# Minibinder variants against a bacterial ribosomal-protein-alanine N-acetyltransferase

Target sequence: MSEESWGEPTPGAFGQGLTVRRARPEDLDAIMAVETRAHHHPWQRESFAREFTLEWSRIWVVCADDEIAGFLAFWRVLDELHILDVAVHPDFQRRGIARALLQMLLALGQAHEVVAVLLEVRVSNAPALGLYKSLGFKRMGRRKRYYEDGEDAWVMCAELG

Starting minibinder, 86 residues: SNPLDFVKAQMGKPPETMLREFQAVLHHIVMLHVNSKDGKEKAFLARNLEKLAKMAEDYFNAHGESDLLADFNVFVEKGRKIVAKN

The predicted pose of the binder on its target:
Amino acid sequence: MSEESWGEPTPGAFGQGLTVRRARPEDLDAIMAVETRAHHHPWQRESFAREFTLEWSRIWVVCADDEIAGFLAFWRVLDELHILDVAVHPDFQRRGIARALLQMLLALGQAHEVVAVLLEVRVSNAPALGLYKSLGFKRMGRRKRYYEDGEDAWVMCAELG
Amino acid sequence: SNPLDFVKAQMGKPPETMLREFQAVLHHIVMLHVNSKDGKEKAFLARNLEKLAKMAEDYFNAHGESDLLADFNVFVEKGRKIVAKN
């Protein structure tokens, strides 16, 4: 298994003038712009910068021409994929971008003998919970006081087989 | 560099966050072992897998987090099996 060949998105998975590719360090400012507009509690810039130094980490970006419309950050942990963050810029929401990124990740996992995709999500985040449930993610646990403000997380899992 | 340095730098984080850090470094050690062609390097990495398992055990026990340790030990056993086959 080659570390450089795994975790590549399928080119042209999106129609309608959108493309997907692996993020590069030069995308960091654009990723942060999406993150801060999409999330009430955004990651710090240094947290995203760290991801580019980790061999087990991948970030996919969806581009509308030269703009980054959204991204998905994930880790590979043996036979699992762990979603760390997914965000879509408000101007590009309700076009199915997050759903498409997640479907691509599930397909990647199936192609690479991954047995499960996991994530944490705030117990209060009903829209994200609905999206994940519609893609086959199920609650498998709860992490108490997972977030810095003390909110619990649901642990959700999509089993692949 | 030593794979364990990745987790040592993060040891100040809360236990829930540290679970994912331990899991990621376990993955890294296993993949380095699988990709190595040097028997001495493989033995070094196998020893580092066991050191990581001990570090995580001590950390989670010190924080009273037996459920997180159990979750991590699932991956330790998977990693041991992969290392033993290669």
């Amino acid at each position: 298994m080659s570390e450089e060949s795994w975790g590549e998105p399928t080119p042209g998975a999106f129609g309608q003038g959108l493309t997907v590719r692996r993020a590069r360090p030069e995308d960091l400012d654009a990723i942060m712009a999406v993150e801060t507009r999409a999330h009430h509690h955004p990651w710090q810039r240094e947290s995203f910068a760290r991801e580019f130094t980790l061999e087990w980490s991948r970030i996919w970006v969806v581009c509308a021409d030269d703009e980054i419309a959204g991204f998905l950050a994930f880790w590979r942990v043996l036979d699992e994929l762990h979603i760390l963050d997914v965000a879509v810029h408000p101007d590009f929401q309700r076009r199915g971008i997050a759903r498409a990124l997640l479907q691509m990740l599930l397909a990647l996992g199936q192609a690479h003998e991954v047995v499960a995709v996991l994530l944490e999500v705030r117990v209060s985040n009903a829209p994200a919970l609905g999206l994940y449930k519609s893609l086959g993610f199920k609650r498998m646990g709860r992490r108490k006081r997972y977030y810095e403000d003390g909110e619990d997380a649901w642990v959700m899992c999509a089993e692949l087989g | 560099s030593n794979p364990l340095d990745f987790v040592k730098a993060q040891m100040g984080k809360p236990p829930e966050t540290m679970l994912r850090e331990f899991q990621a470094v376990l993955h890294h050690i296993v993949m380095l072992h699988v990709n190595s062609k040097d028997g001495k390097e493989k033995a070094f990495l196998a020893r580092n897998l066991e050191k990581l398992a001990k570090m995580a055990e001590d950390y989670f026990n010190a924080h009273g987090e037996s459920d997180l340790l159990a979750d991590f030990n699932v991956f330790v056993e998977k990693g041991r099996k992969i290392v033993a086959k290669n």

The site on this acetyltransferase has a hydrophobic patch, formed by W56, W75, V77, L78 and L84, along with Y146 and charged residues such as R50, D79, E80, E120 and R143. The starting binder meets it mainly through helix 2, with further contacts from helices 1 and 4. All structures and binding effects here are model predictions, and experiments might show otherwise.

Each design is compared with its parent, the best design up to that point. Mutations always refer to the binder.

## 1. F6→I

Variant F6→I, modelled against the target, shows a gain in affinity. In the parent, F6 on helix 1 rests against target L54 and W56, whereas isoleucine keeps only the W56 contact. The smaller, branched side chain may fit better beside the tryptophan, though the contacts alone do not explain the gain. I6 is carried forward.

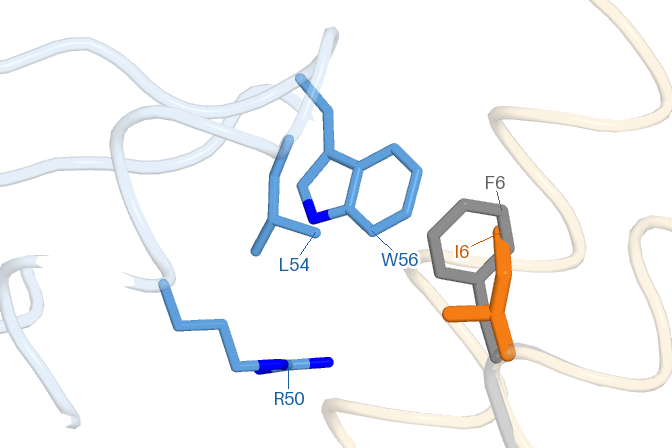
F6→I near target R50, L54 and W56, with the old side chain in gray, the new one in orange and target residues in blue. Here and below, any dashes link polar atoms that lie close in one sampled model; the discussion ignores those that don't recur across predictions.

## 2. D71→E

For the D71→E variant, the predicted binding affinity improves. D71, on helix 4, has no lasting contact with the target, but glutamate forms a salt bridge with target R143. The extra methylene probably gives the same negative charge enough reach to meet the arginine. E71 joins I6 in the parent.

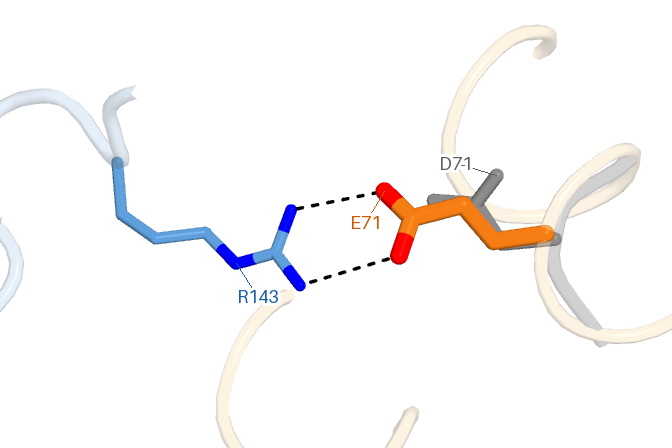
D71→E with target R143.

## 3. E71→Q

The prediction for E71→Q is strongly affinity-reducing. The parent's E71 pairs with target R143, while the glutamine variant cannot be placed reliably on the target at all. Glutamine has the length of glutamate without its charge, which suggests that reach alone is insufficient. The parent keeps E71.

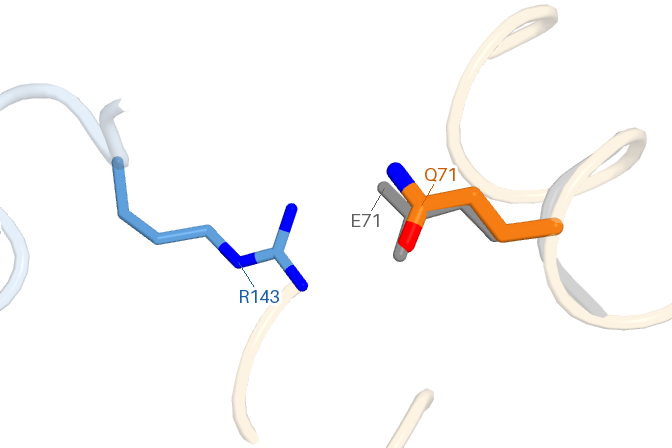
E71→Q overlaid on the parent's pose, with target R143.

## 4. E71→L

Variant E71→L shows a large loss in computed affinity. Leucine cannot form the salt bridge to target R143, and the binding pose is again too uncertain to read contacts from. A nonpolar side chain appears to be a poor substitute for the carboxylate, and the mutation is dropped.

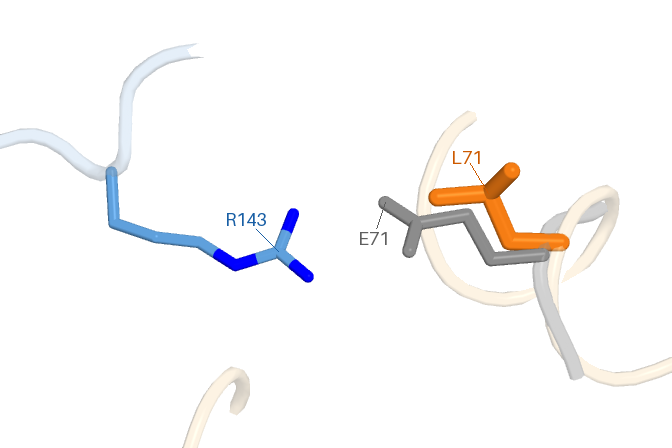
E71→L superimposed on the parent's pose, beside target R143.

## 5. G79→F

For the G79→F variant, the predicted affinity declines sharply. G79, on helix 4, only grazes target L78, and with phenylalanine no dependable binding arrangement emerges. Glycine may mark a spot with no room for a ring, either against the target or within the binder's own fold. G79 stays.

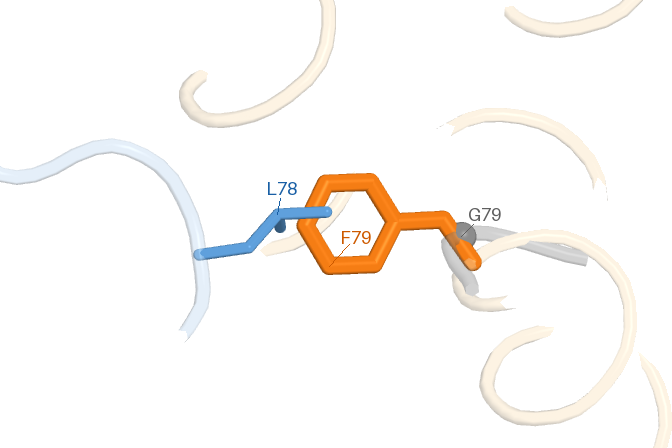
G79→F laid onto the parent's pose, with target L78.

## 6. E71→N

E71→N is predicted to be strongly affinity-reducing. The salt bridge to target R143 disappears, and asparagine finds no stable contact in its place. All three neutral replacements fare far worse than glutamate, whereas the original aspartate, also without a bridge, trails by less. Negative charge itself therefore seems to matter here, with reach as an added benefit. E71 is retained.

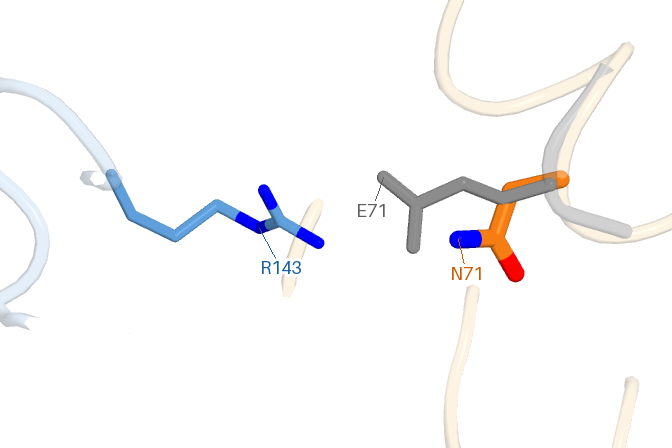
E71→N beside target R143.

## 7. E21→L

Variant E21→L, modelled against the target, shows a large loss in affinity. E21, on helix 2, forms a salt bridge with target R50, while leucine makes no persistent contact. Elsewhere, binder I6 loses target W56, binder Q10 loses its packing against R50, and binder K13 no longer lies near that arginine. The bridge may thus help hold helix 1 against the target as well. The parent is unchanged.

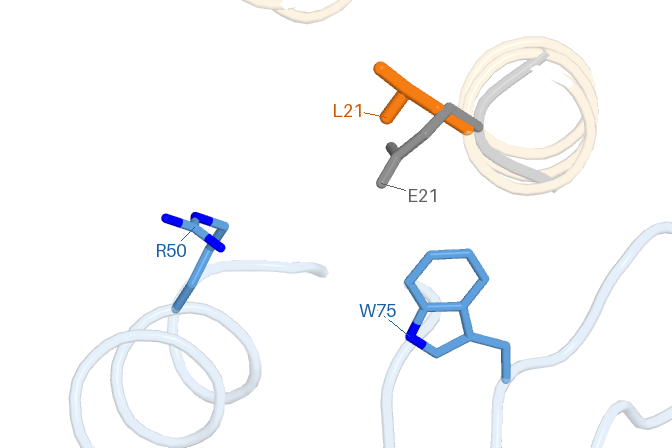
E21→L with target R50 and W75.

## 8. L68→Q

For the L68→Q variant, the computed affinity holds about steady. L68, on helix 4, just brushes target R143, and glutamine has no consistent contact. The position appears peripheral, so trading a hydrophobic side chain for a polar one costs little. The mutation is not carried forward.

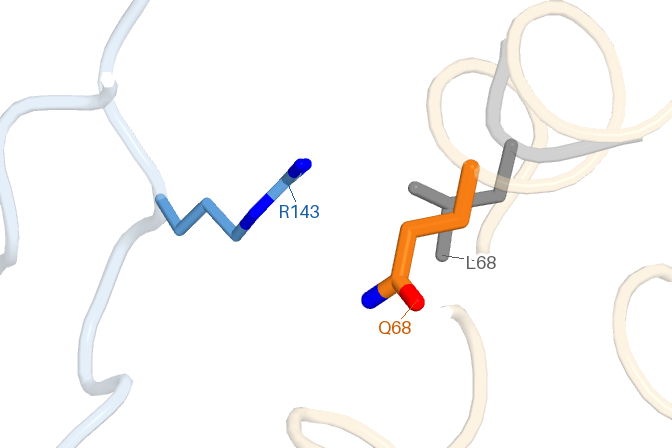
L68→Q near target R143.

## 9. E21→R

The prediction for E21→R is strongly affinity-reducing. The bridge to target R50 is lost, and the new arginine has no regular partner. Binder I6, Q10 and K13 lose the same contacts as in design 7, although binder H27 gains one with target W56. Repulsion from R50 may contribute, but neutral leucine also fares badly, so the missing bridge is the simpler explanation. E21 stays.

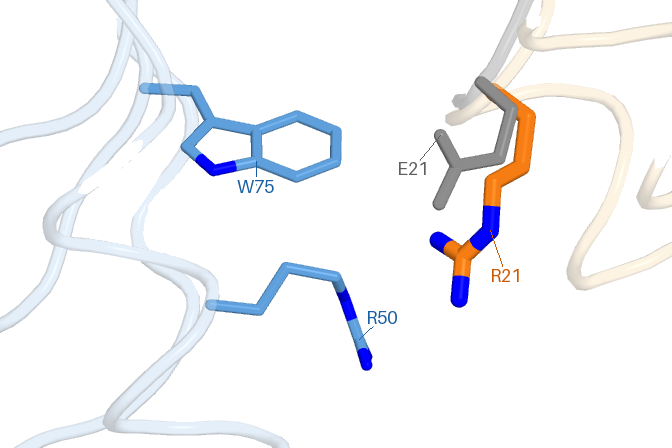
E21→R with target R50 and W75.

## 10. R20→Y

Variant R20→Y shows a large loss in predicted affinity. In the parent, R20 on helix 2 lies against target W75 and L84, hydrogen-bonds to H82 and forms a salt bridge with E120. The tyrosine variant has no trustworthy pose. Arginine combines a flexible stem for packing with a charged tip, and a rigid, neutral ring probably cannot fill both roles. The parent keeps R20.

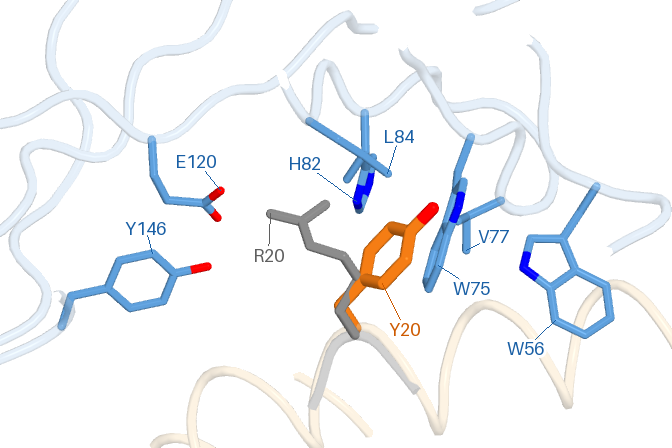
R20→Y overlaid on the parent's pose, among target residues including W75, H82, L84, E120 and Y146.

## 11. L19→W

For the L19→W variant, the modelled affinity declines steeply. L19, on helix 2, makes only glancing contact with target R143, and tryptophan adds an equally faint one with target E120. These contacts do not account for the loss, though the bulky indole might disturb the nearby salt bridges or the binder's own packing. L19 is retained.

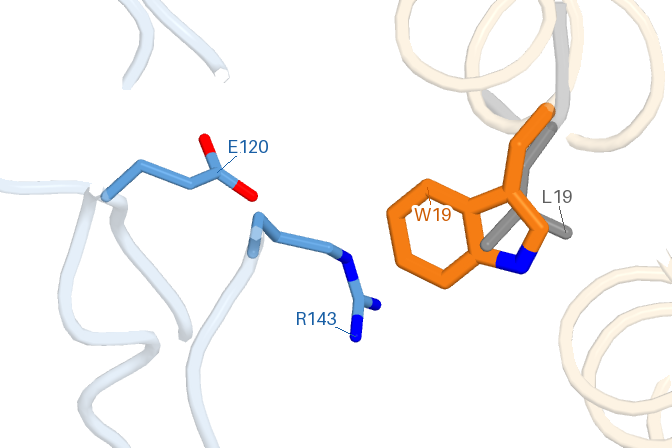
L19→W with target E120 and R143.

## 12. A24→I

A24→I is predicted to be strongly affinity-reducing. Both side chains at this helix 2 position sit against target W56 and W75. With isoleucine, however, binder I6 loses target W56 and binder Q10 loses target R50. The extra bulk plausibly acts as a wedge that lifts helix 1 away, so even a hydrophobic patch can favor a small residue. A24 stays.

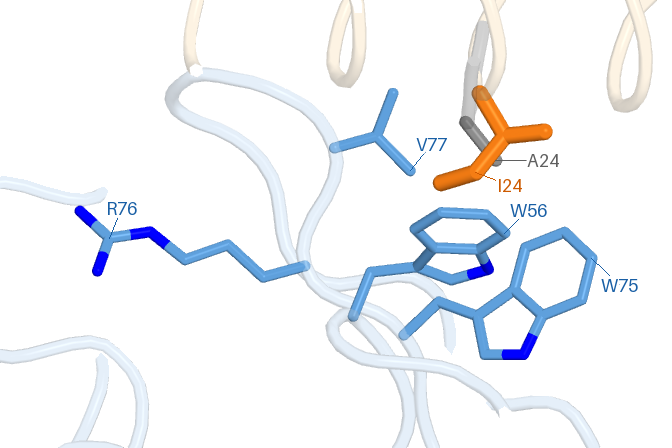
A24→I with target W56, W75, R76 and V77.

## 13. G79→V

Variant G79→V, modelled against the target, shows a large loss in affinity. Where the parent's glycine lightly touches target L78, the valine variant yields no reliable pose. Valine is much smaller than the phenylalanine of design 5, which suggests that even moderate bulk is too much here. The parent keeps G79.

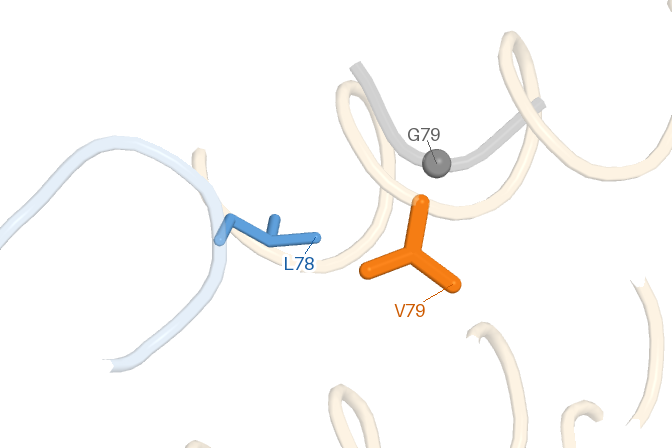
G79→V superimposed on the parent's pose, with target L78.

## 14. E16→Y

For the E16→Y variant, the predicted affinity improves greatly. Tyrosine preserves this helix 2 position's packing against target R143 and Y146 and adds a hydrogen bond to the backbone of target K144. Its ring probably offers a broader packing surface while the hydroxyl anchors it. Elsewhere, binder K78 gains contact with target L78, binder K13 is no longer close to the like-charged target R50, and binder R20 loses its hydrogen bond to target H82, so the effect may not be purely local. Y16 is carried forward.

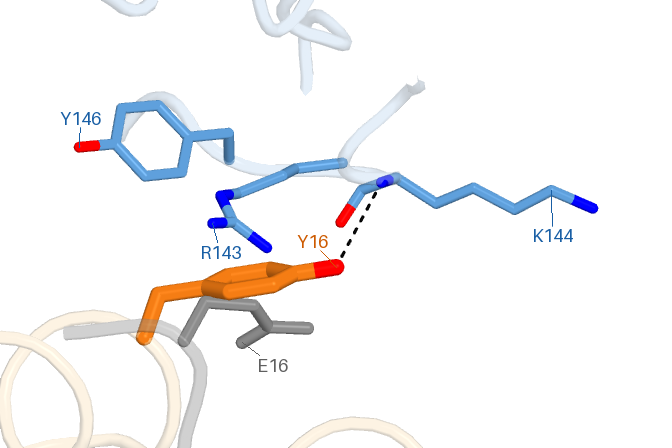
E16→Y with target R143, K144 and Y146.

## 15. H28→Y

The prediction for H28→Y is roughly affinity-neutral. H28, on helix 2, leans on target W56, and tyrosine keeps that contact while also reaching target E55. Either ring seems to serve, and the added contact brings no evident benefit. H28 is retained.

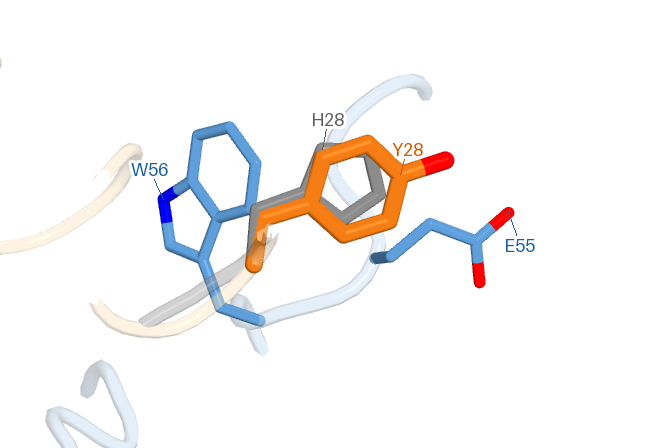
H28→Y with target E55 and W56.

## The best design

Design 14 is the best overall. It carries F6→I/E16→Y/D71→E and is predicted to bind far better than the start, with a confidently modelled interface.

Final sequence: SNPLDIVKAQMGKPPYTMLREFQAVLHHIVMLHVNSKDGKEKAFLARNLEKLAKMAEDYFNAHGESDLLAEFNVFVEKGRKIVAKN

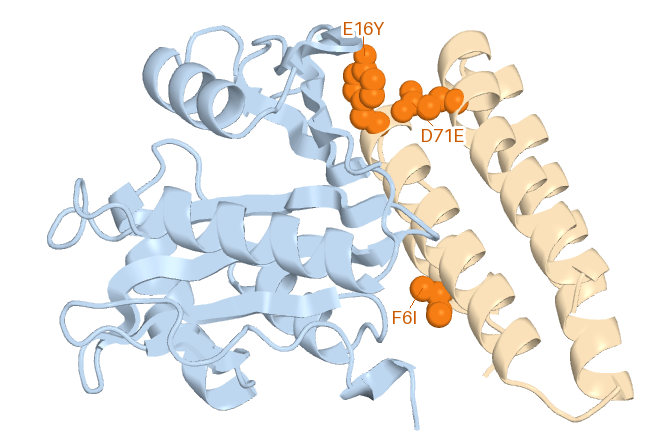
The final complex, with the target in pale blue, the binder in pale orange and the side chains that differ from the start as orange spheres.

## What this target wants from a binder

The predictions favor a closely fitted helix 2, with tyrosine at position 16 to pack against target R143 and Y146 and bond to the K144 backbone. They also favor complementary charges: binder R20 for target E120, binder E21 for target R50, and binder E71 for target R143, where glutamate does better than the shorter aspartate.

Around target W56, the preferred binder residues are isoleucine over phenylalanine at 6, alanine over isoleucine at 24, and either histidine or tyrosine at 28. Binder H27, V30, F75 and K78 cover the target stretch from R76 to E80, although no design tests alternatives to them.

The changes to avoid, according to the predictions, are removing the charge at binder positions 20, 21 or 71, reversing it at 21, and adding bulk at 19, 24 or 79, even where the existing residue hardly meets the target.